The binder covers a patch of strands and adjoining loops on a methyltransferase from Eubacteriales, where hydrophobic side chains lie among polar ones.

Target sequence: MDKVLVEIQVPAINEVYDAFIPVDVQLGQVTELVGRLVEKLSDGNFRFSNTTVLCNAETGNIYDINIVVEELKIKNGSRFILI

Starting antibody Fv: VH: QVQLVQSGAEVKKPGSSVKVSCKASGYTITQSMMHWVRQAPGQGLEWIGYIVPLTGYTEYNQKFKDKATITADESTNTAYMELSSLRSEDTAVYYCARPDPDNTYWGQGTLVTVSS VL: DIQMTQSPSTLSASVGDRVTITCSASSSVRSVHWYQQKPGKAPKLLIYTTSNLKSGVPARFSGSGSGTEFTLTISSLQPDDFATYYCHQPDPLQWTFGQGTKVEVK

This is the structural model for those sequences.
């Protein structure tokens, strides 16, 4: 399974994490994967929930959960905002 | 086409509050952030803060943390900003704005005048 | 917090002049946007992401820069270009504006 290394900015706890995300899944699945990973890494200071979203790091626009990661123009080092 | 239409001008007394609305059309407000910016007469643009309407998450410029409260209502596709304990220094035009990759959409502005 | 400082604050120019406005950031930023504003109007986006001309904006406007130094250039000033210009640091987690540059008739 191909993966990309991305940067996850978490404003609620003022932290930044690196994460590998698979390219052949929808962003809804990525949001859960990344949200649960950040919850673990932050020792619960960030909590994943059904309202957790991934946002574009340039504008803050919320990604459609049905988009497959490969449809985005992402590379290693691409940035996301997790809220 | 995306439009942001704000509520009309307000004249308020010191110590009161005001709630400015920003109604979106051409998109659903839960798709993006909404920023608020003010401009006092003859002055530059000053960022107040933002909301992520889908989650209710907000962040504020430190200067406005005790002044502004930003909210959103998905059912009416409208964002709001309430200013409390108004003073004459709060007299300004207030804008809502939505960033996109190749544009920023601005409301037309709402003049809030605070005078005795 | 990143601060954006524009120079000059006021610029007197004639139609046909080449106008250059600079914006300096207190620390490195990824990009800036440039806005034009006329009295009583909302800001109008001219340049996004440092150098991209927004659709419908005349080609005499251009932007460049990187890191901490950015410029807006008007190659040949037209009567419609007398206005105030703002640079904008558009990080969605914290917006910052320059203090503005008024371009006025000489």

Binder residues carry HC (heavy chain) or LC (light chain), and unprefixed residues are the target's. Numbering is sequential along each chain. All structures and outcomes are computed predictions, plausible but untested. Each design modifies the template, the best design so far.

Design 1 makes HC T55V in CDR-H2, where threonine rests on V53 and I83. What this does, basically, is reduce predicted binding. Valine keeps V53 but trades I83 for T51. The two side chains are similar in shape, so the lost hydroxyl may matter.

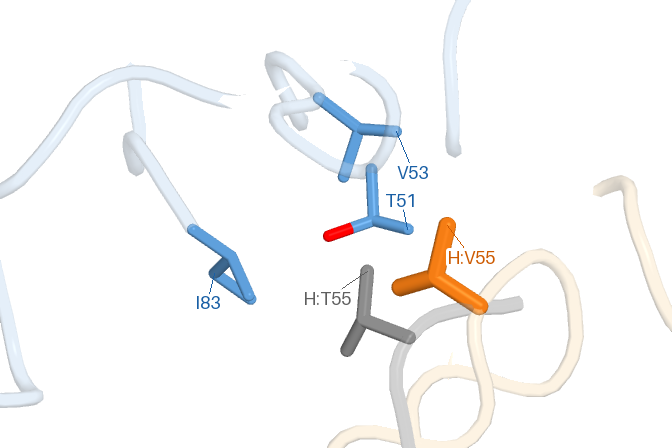
HC T55V near T51, V53 and I83, with the old side chain gray, the new one orange and target residues blue. The close-ups each come from a single predicted structure, whose polar contacts are dashed; a bond that most other predictions lack is treated as absent in the text.

Design 2 combines HC S32A, LC R30Y and LC L93D. The serine touches N61, the arginine R79, and the leucine Q9, P11 and I81. For this binder, modelled association is strongly disfavored relative to the template. No reliable placement emerges. A carboxylate beside P11 and I81 may be costly, though the substitutions are not separated here.

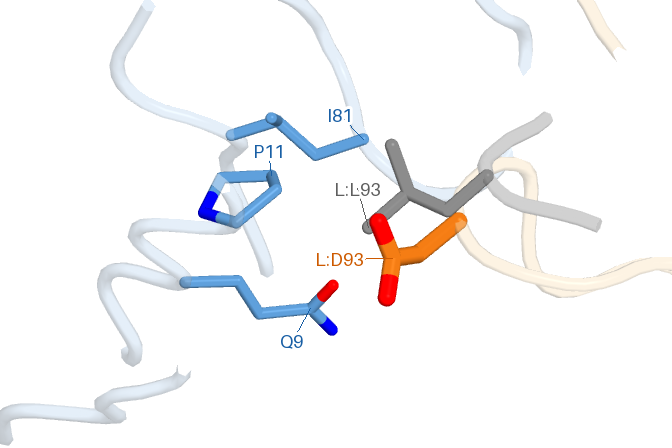
LC L93D with Q9, P11 and I81.

Design 3 carries HC E59W, HC D100T and LC P92W. The glutamate grazes P11, the aspartate hydrogen-bonds to N61, and the proline lies along loop A57–G60. When these are introduced, the predicted complex is far weaker. The binder shifts, losing backbone bonds to I62 and A12. LC W92 lands on I65, HC T100 skims T51, and HC W59 finds no lasting partner. Tryptophan may be too large for the proline's place.

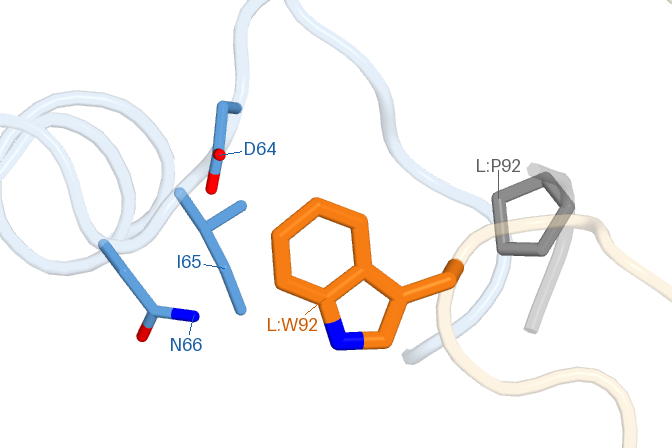
LC P92W with D64, I65 and N66, the old binder overlaid on the new pose.

Design 4 makes HC Y57D, HC P99E and LC R30K. The tyrosine covers P11, A12 and I83 and bonds to the A12 backbone, while the proline touches T59 and the arginine R79. Where these are made, computed affinity drops sharply. The model cannot place the binder convincingly, perhaps because new carboxylates replace rings that supplied packing.

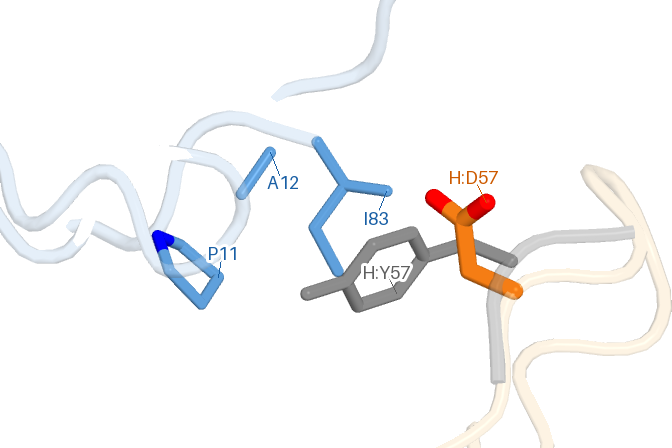
HC Y57D with P11, A12 and I83.

Design 5 joins HC T30Y, HC M33F and HC Y57R. The threonine grazes I62, the methionine sits on G60, and the tyrosine spans P11, A12 and I83. Their net effect is to reduce expected binding. HC Y30 stays peripheral and HC F33 adds I83, but HC R57 loses A12 and its hydrogen bond, a possible cause.

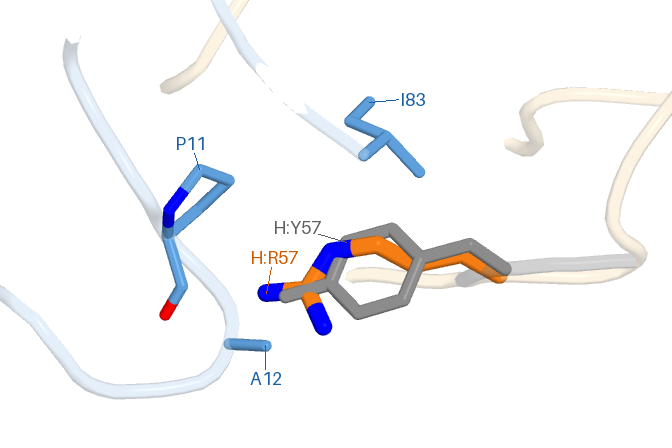
HC Y57R with P11, A12 and I83.

Design 6 is LC R30H, replacing a CDR-L1 arginine that lies against the like-charged R79. For this binder, predicted association is disfavored relative to the template. Histidine still touches R79 and should ease the repulsion, so the contacts leave the result unexplained.

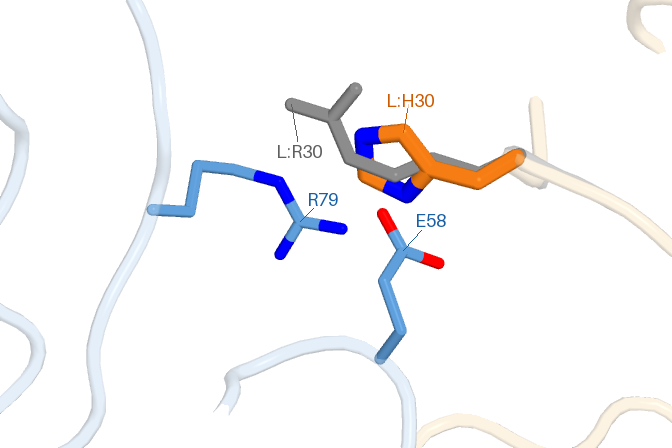
LC R30H with E58 and R79.

Design 7 makes LC R30Y at the same contact with R79. When it is introduced, the modelled complex is much weaker, with no dependable binding orientation. A large ring may fit poorly here, and this substitution could by itself account for design 2.

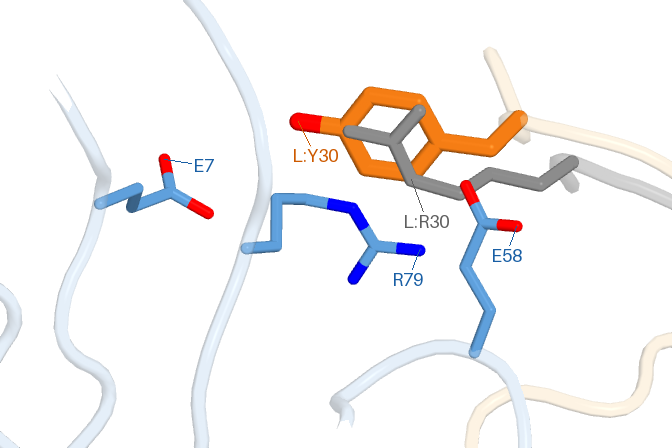
LC R30Y with E7, E58 and R79.

Design 8 is HC S32K, at the CDR-H1 serine touching N61. Where it is made, predicted affinity slips. Lysine hydrogen-bonds to N61 and the T59 backbone, but HC Y57 lets go of A12 and LC P92 of E58. The longer side chain may gain local bonds by unsettling the wider fit.

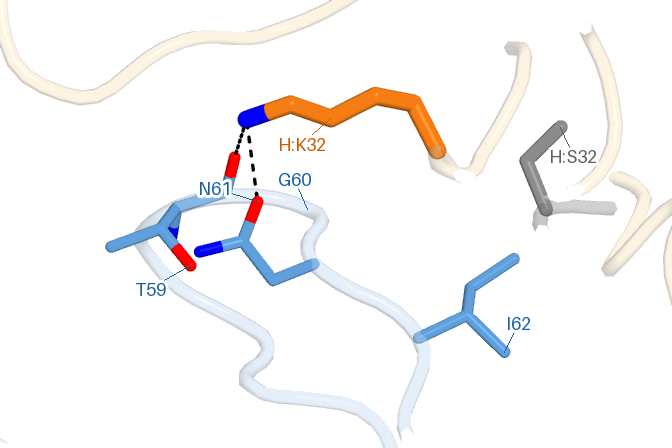
HC S32K with T59, G60, N61 and I62.

Design 9 combines HC M33F, HC P101V and LC R30H, at residues touching G60, T59 and R79 respectively. What they do is boost predicted binding, and all three enter the template. HC F33 reaches C55 and I83 as well as G60, HC V101 only brushes T59 and N61, and LC H30 keeps R79. Broader hydrophobic packing is a plausible reason, but phenylalanine is not isolated and also appeared in the unfavorable design 5.

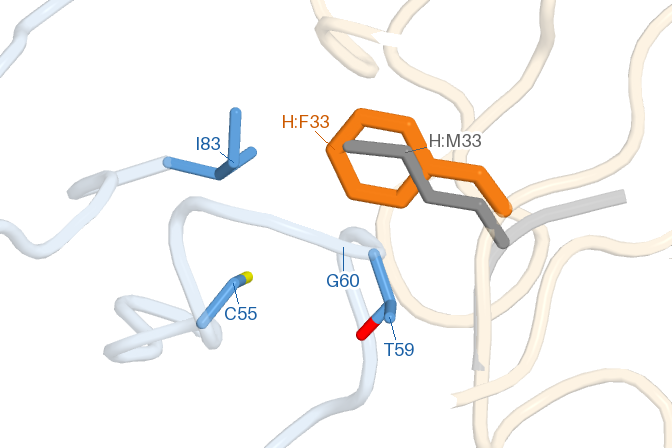
HC M33F with C55, T59, G60 and I83.

Design 10 makes HC Q31V, LC P92I and LC L93F. The glutamine pairs backbones with I62, the proline covers A57–G60 and now I81, and the leucine meets Q9, P11 and I81. For this binder, computed association is heavily disfavored. The backbone bond survives, but LC I92 merely grazes Q9 while LC F93 takes over much of the loop. This CDR-L3 rearrangement probably fits less well.

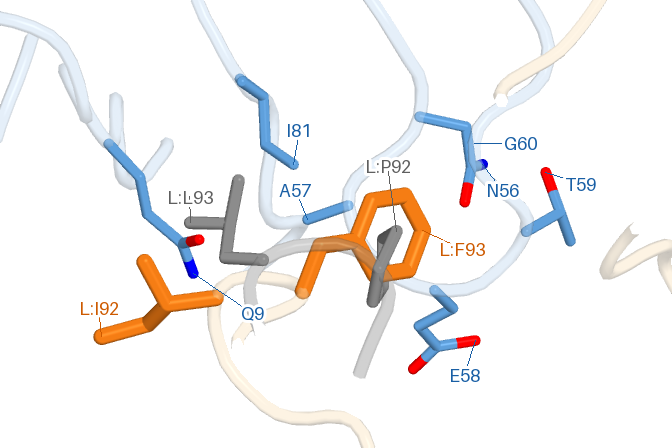
LC L93F and LC P92I with Q9, N56–G60 and I81.

Design 11 is HC T55M, where the template's threonine touches I83. When it is introduced, the predicted complex is far weaker. Methionine keeps I83, while HC F33 loses C55. Crowding is possible, though these small changes hardly explain so large a loss.

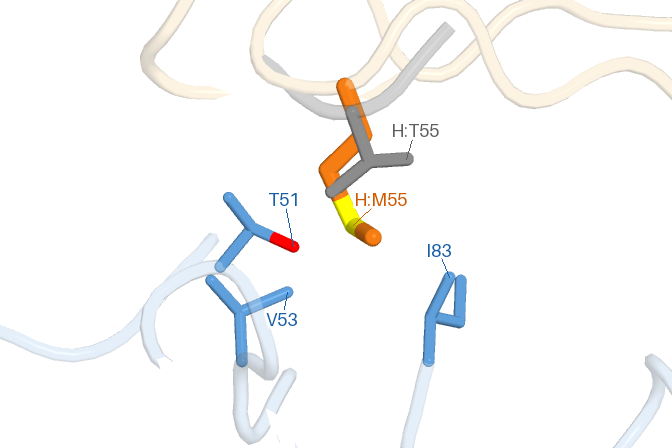
HC T55M with T51, V53 and I83.

Design 12, HC F33Y, adds a hydroxyl to the ring lying on C55, G60 and I83. Where it is made, expected affinity falls steeply, and the binder has no trustworthy placement. The site likely offers the hydroxyl too little room or no bonding partner.

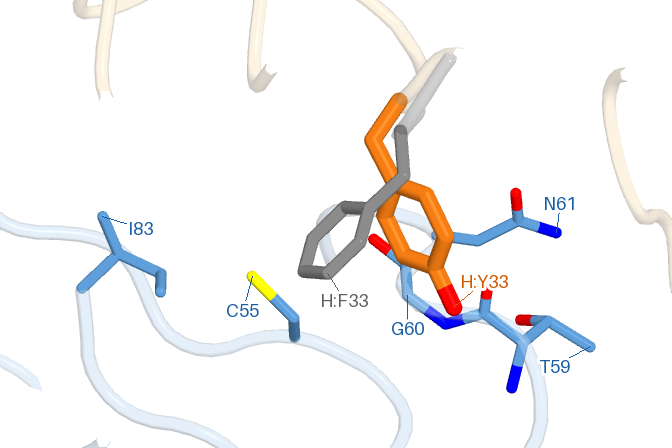
HC F33Y overlaid on the earlier pose, with C55, T59, G60, N61 and I83.

Design 13 carries HC D100K, HC V101E and LC L93N. The aspartate bonds to N61, the valine brushes T59 and N61, and the leucine contacts Q9, P11 and I81. What they do, basically, is greatly reduce predicted binding. HC K100 loses the N61 bond, HC E101 rests on T59, and LC N93 bonds to Q9 while keeping P11 and I81. The lost bond and a polar amide on hydrophobic surface may outweigh the gains.

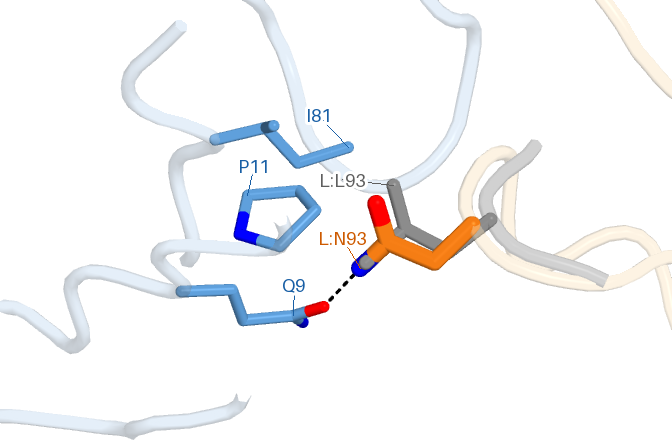
LC L93N with Q9, P11 and I81.

Design 14 makes LC L93I at that same leucine on Q9, P11 and I81. For this binder, modelled association is about on par with the template, which keeps its leucine. Isoleucine holds P11 and I81 without Q9, suggesting that the hydrophobic contacts matter most.

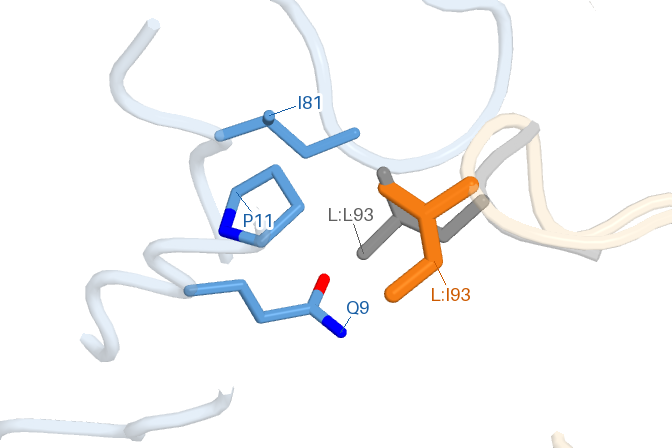
LC L93I with Q9, P11 and I81.

Design 15 is HC P99G, at a CDR-H3 proline that now only skims T59 and N61. When it is introduced, the predicted complex is tighter, and this becomes the template. Glycine touches just as little, but HC S32 and HC R98 gain hydrogen bonds to N61, and HC F33 reaches I81. Removing the rigid ring probably lets neighboring residues settle closer.

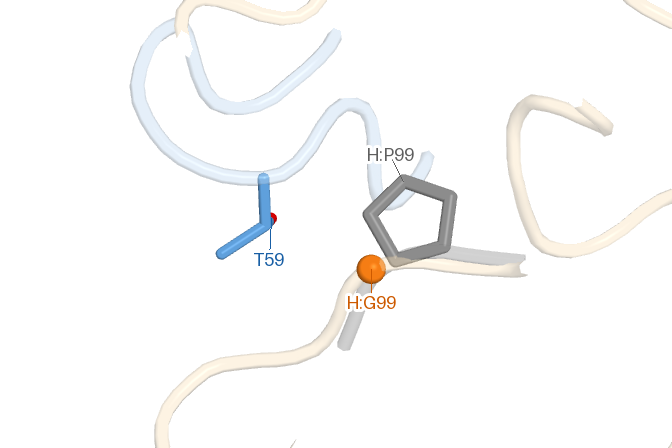
HC P99G with T59.

Design 16 makes HC Y50L at a tyrosine in faint contact with P11. Here computed affinity slips. Leucine has no consistent target contact, and HC Y57 loses its bond to A12, so HC Y50 may help position that ring.

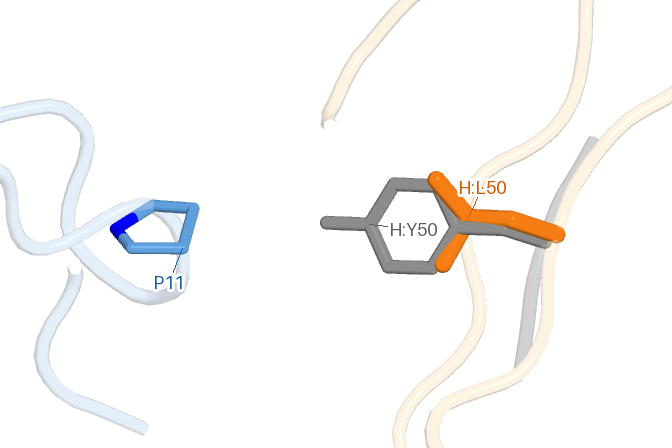
HC Y50L with P11.

Design 17 combines HC L54W, HC T55G and LC P92I. The leucine touches I62, the threonine I83, and the proline A57–G60 and I81. Their effect is to cut predicted binding severely. HC W54 moves to T51, which HC G55 only grazes, and LC I92 leaves the loop for Q9. A new salt bridge from LC D91 to R79 apparently cannot repay the lost packing.

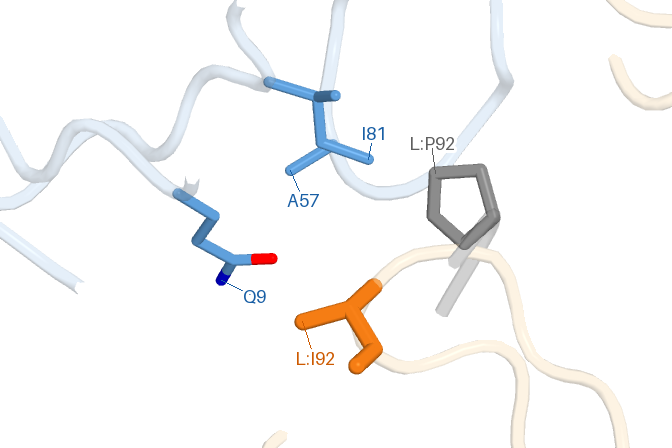
LC P92I with Q9, A57 and I81, the old binder overlaid on the new pose.

Design 18 is HC T30D, at the threonine grazing I62. For this binder, expected association roughly matches the template, which stays unchanged. Aspartate likewise only grazes I62, consistent with a tolerant edge position. A new bond from HC Y57 to the P11 backbone brings no clear benefit.

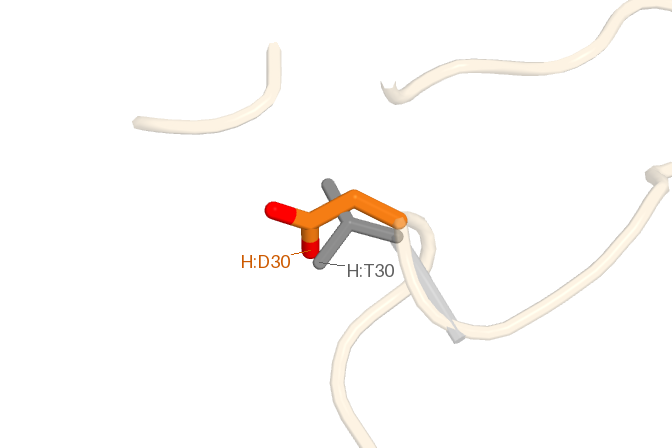
HC T30D, with no target residue near enough to draw.

The best overall is design 15, carrying HC M33F, HC P99G, HC P101V and LC R30H. It is predicted to bind far better than the start, with a confidently modelled interface.

Final sequence: VH: QVQLVQSGAEVKKPGSSVKVSCKASGYTITQSFMHWVRQAPGQGLEWIGYIVPLTGYTEYNQKFKDKATITADESTNTAYMELSSLRSEDTAVYYCARGDVDNTYWGQGTLVTVSS VL: DIQMTQSPSTLSASVGDRVTITCSASSSVHSVHWYQQKPGKAPKLLIYTTSNLKSGVPARFSGSGSGTEFTLTISSLQPDDFATYYCHQPDPLQWTFGQGTKVEVK

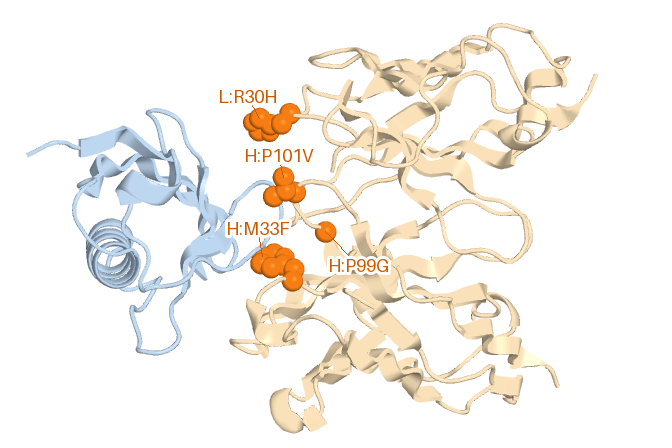
The whole final complex, target pale blue and binder pale orange, with substituted side chains as orange spheres.

The predictions favor close hydrophobic cover of P11, C55, I81 and I83. That means phenylalanine at HC 33, leucine or isoleucine at LC 93, and tyrosine at HC 57, which also bonds to the A12 backbone with apparent support from HC Y50. Threonine is preferred at HC 55. Along loop A57–I62, they favor compact proline at LC 92, backbone pairing from HC 31, and polar side chains at HC 32, HC 98 and HC 100 that bond to N61, helped by glycine at HC 99.

They disfavor tyrosine at HC 33 or LC 30, lysine at HC 32, and valine or methionine at HC 55. Bulk at LC 92, charge at HC 57 and polarity at LC 93 also look unfavorable, although that evidence comes only from combined substitutions.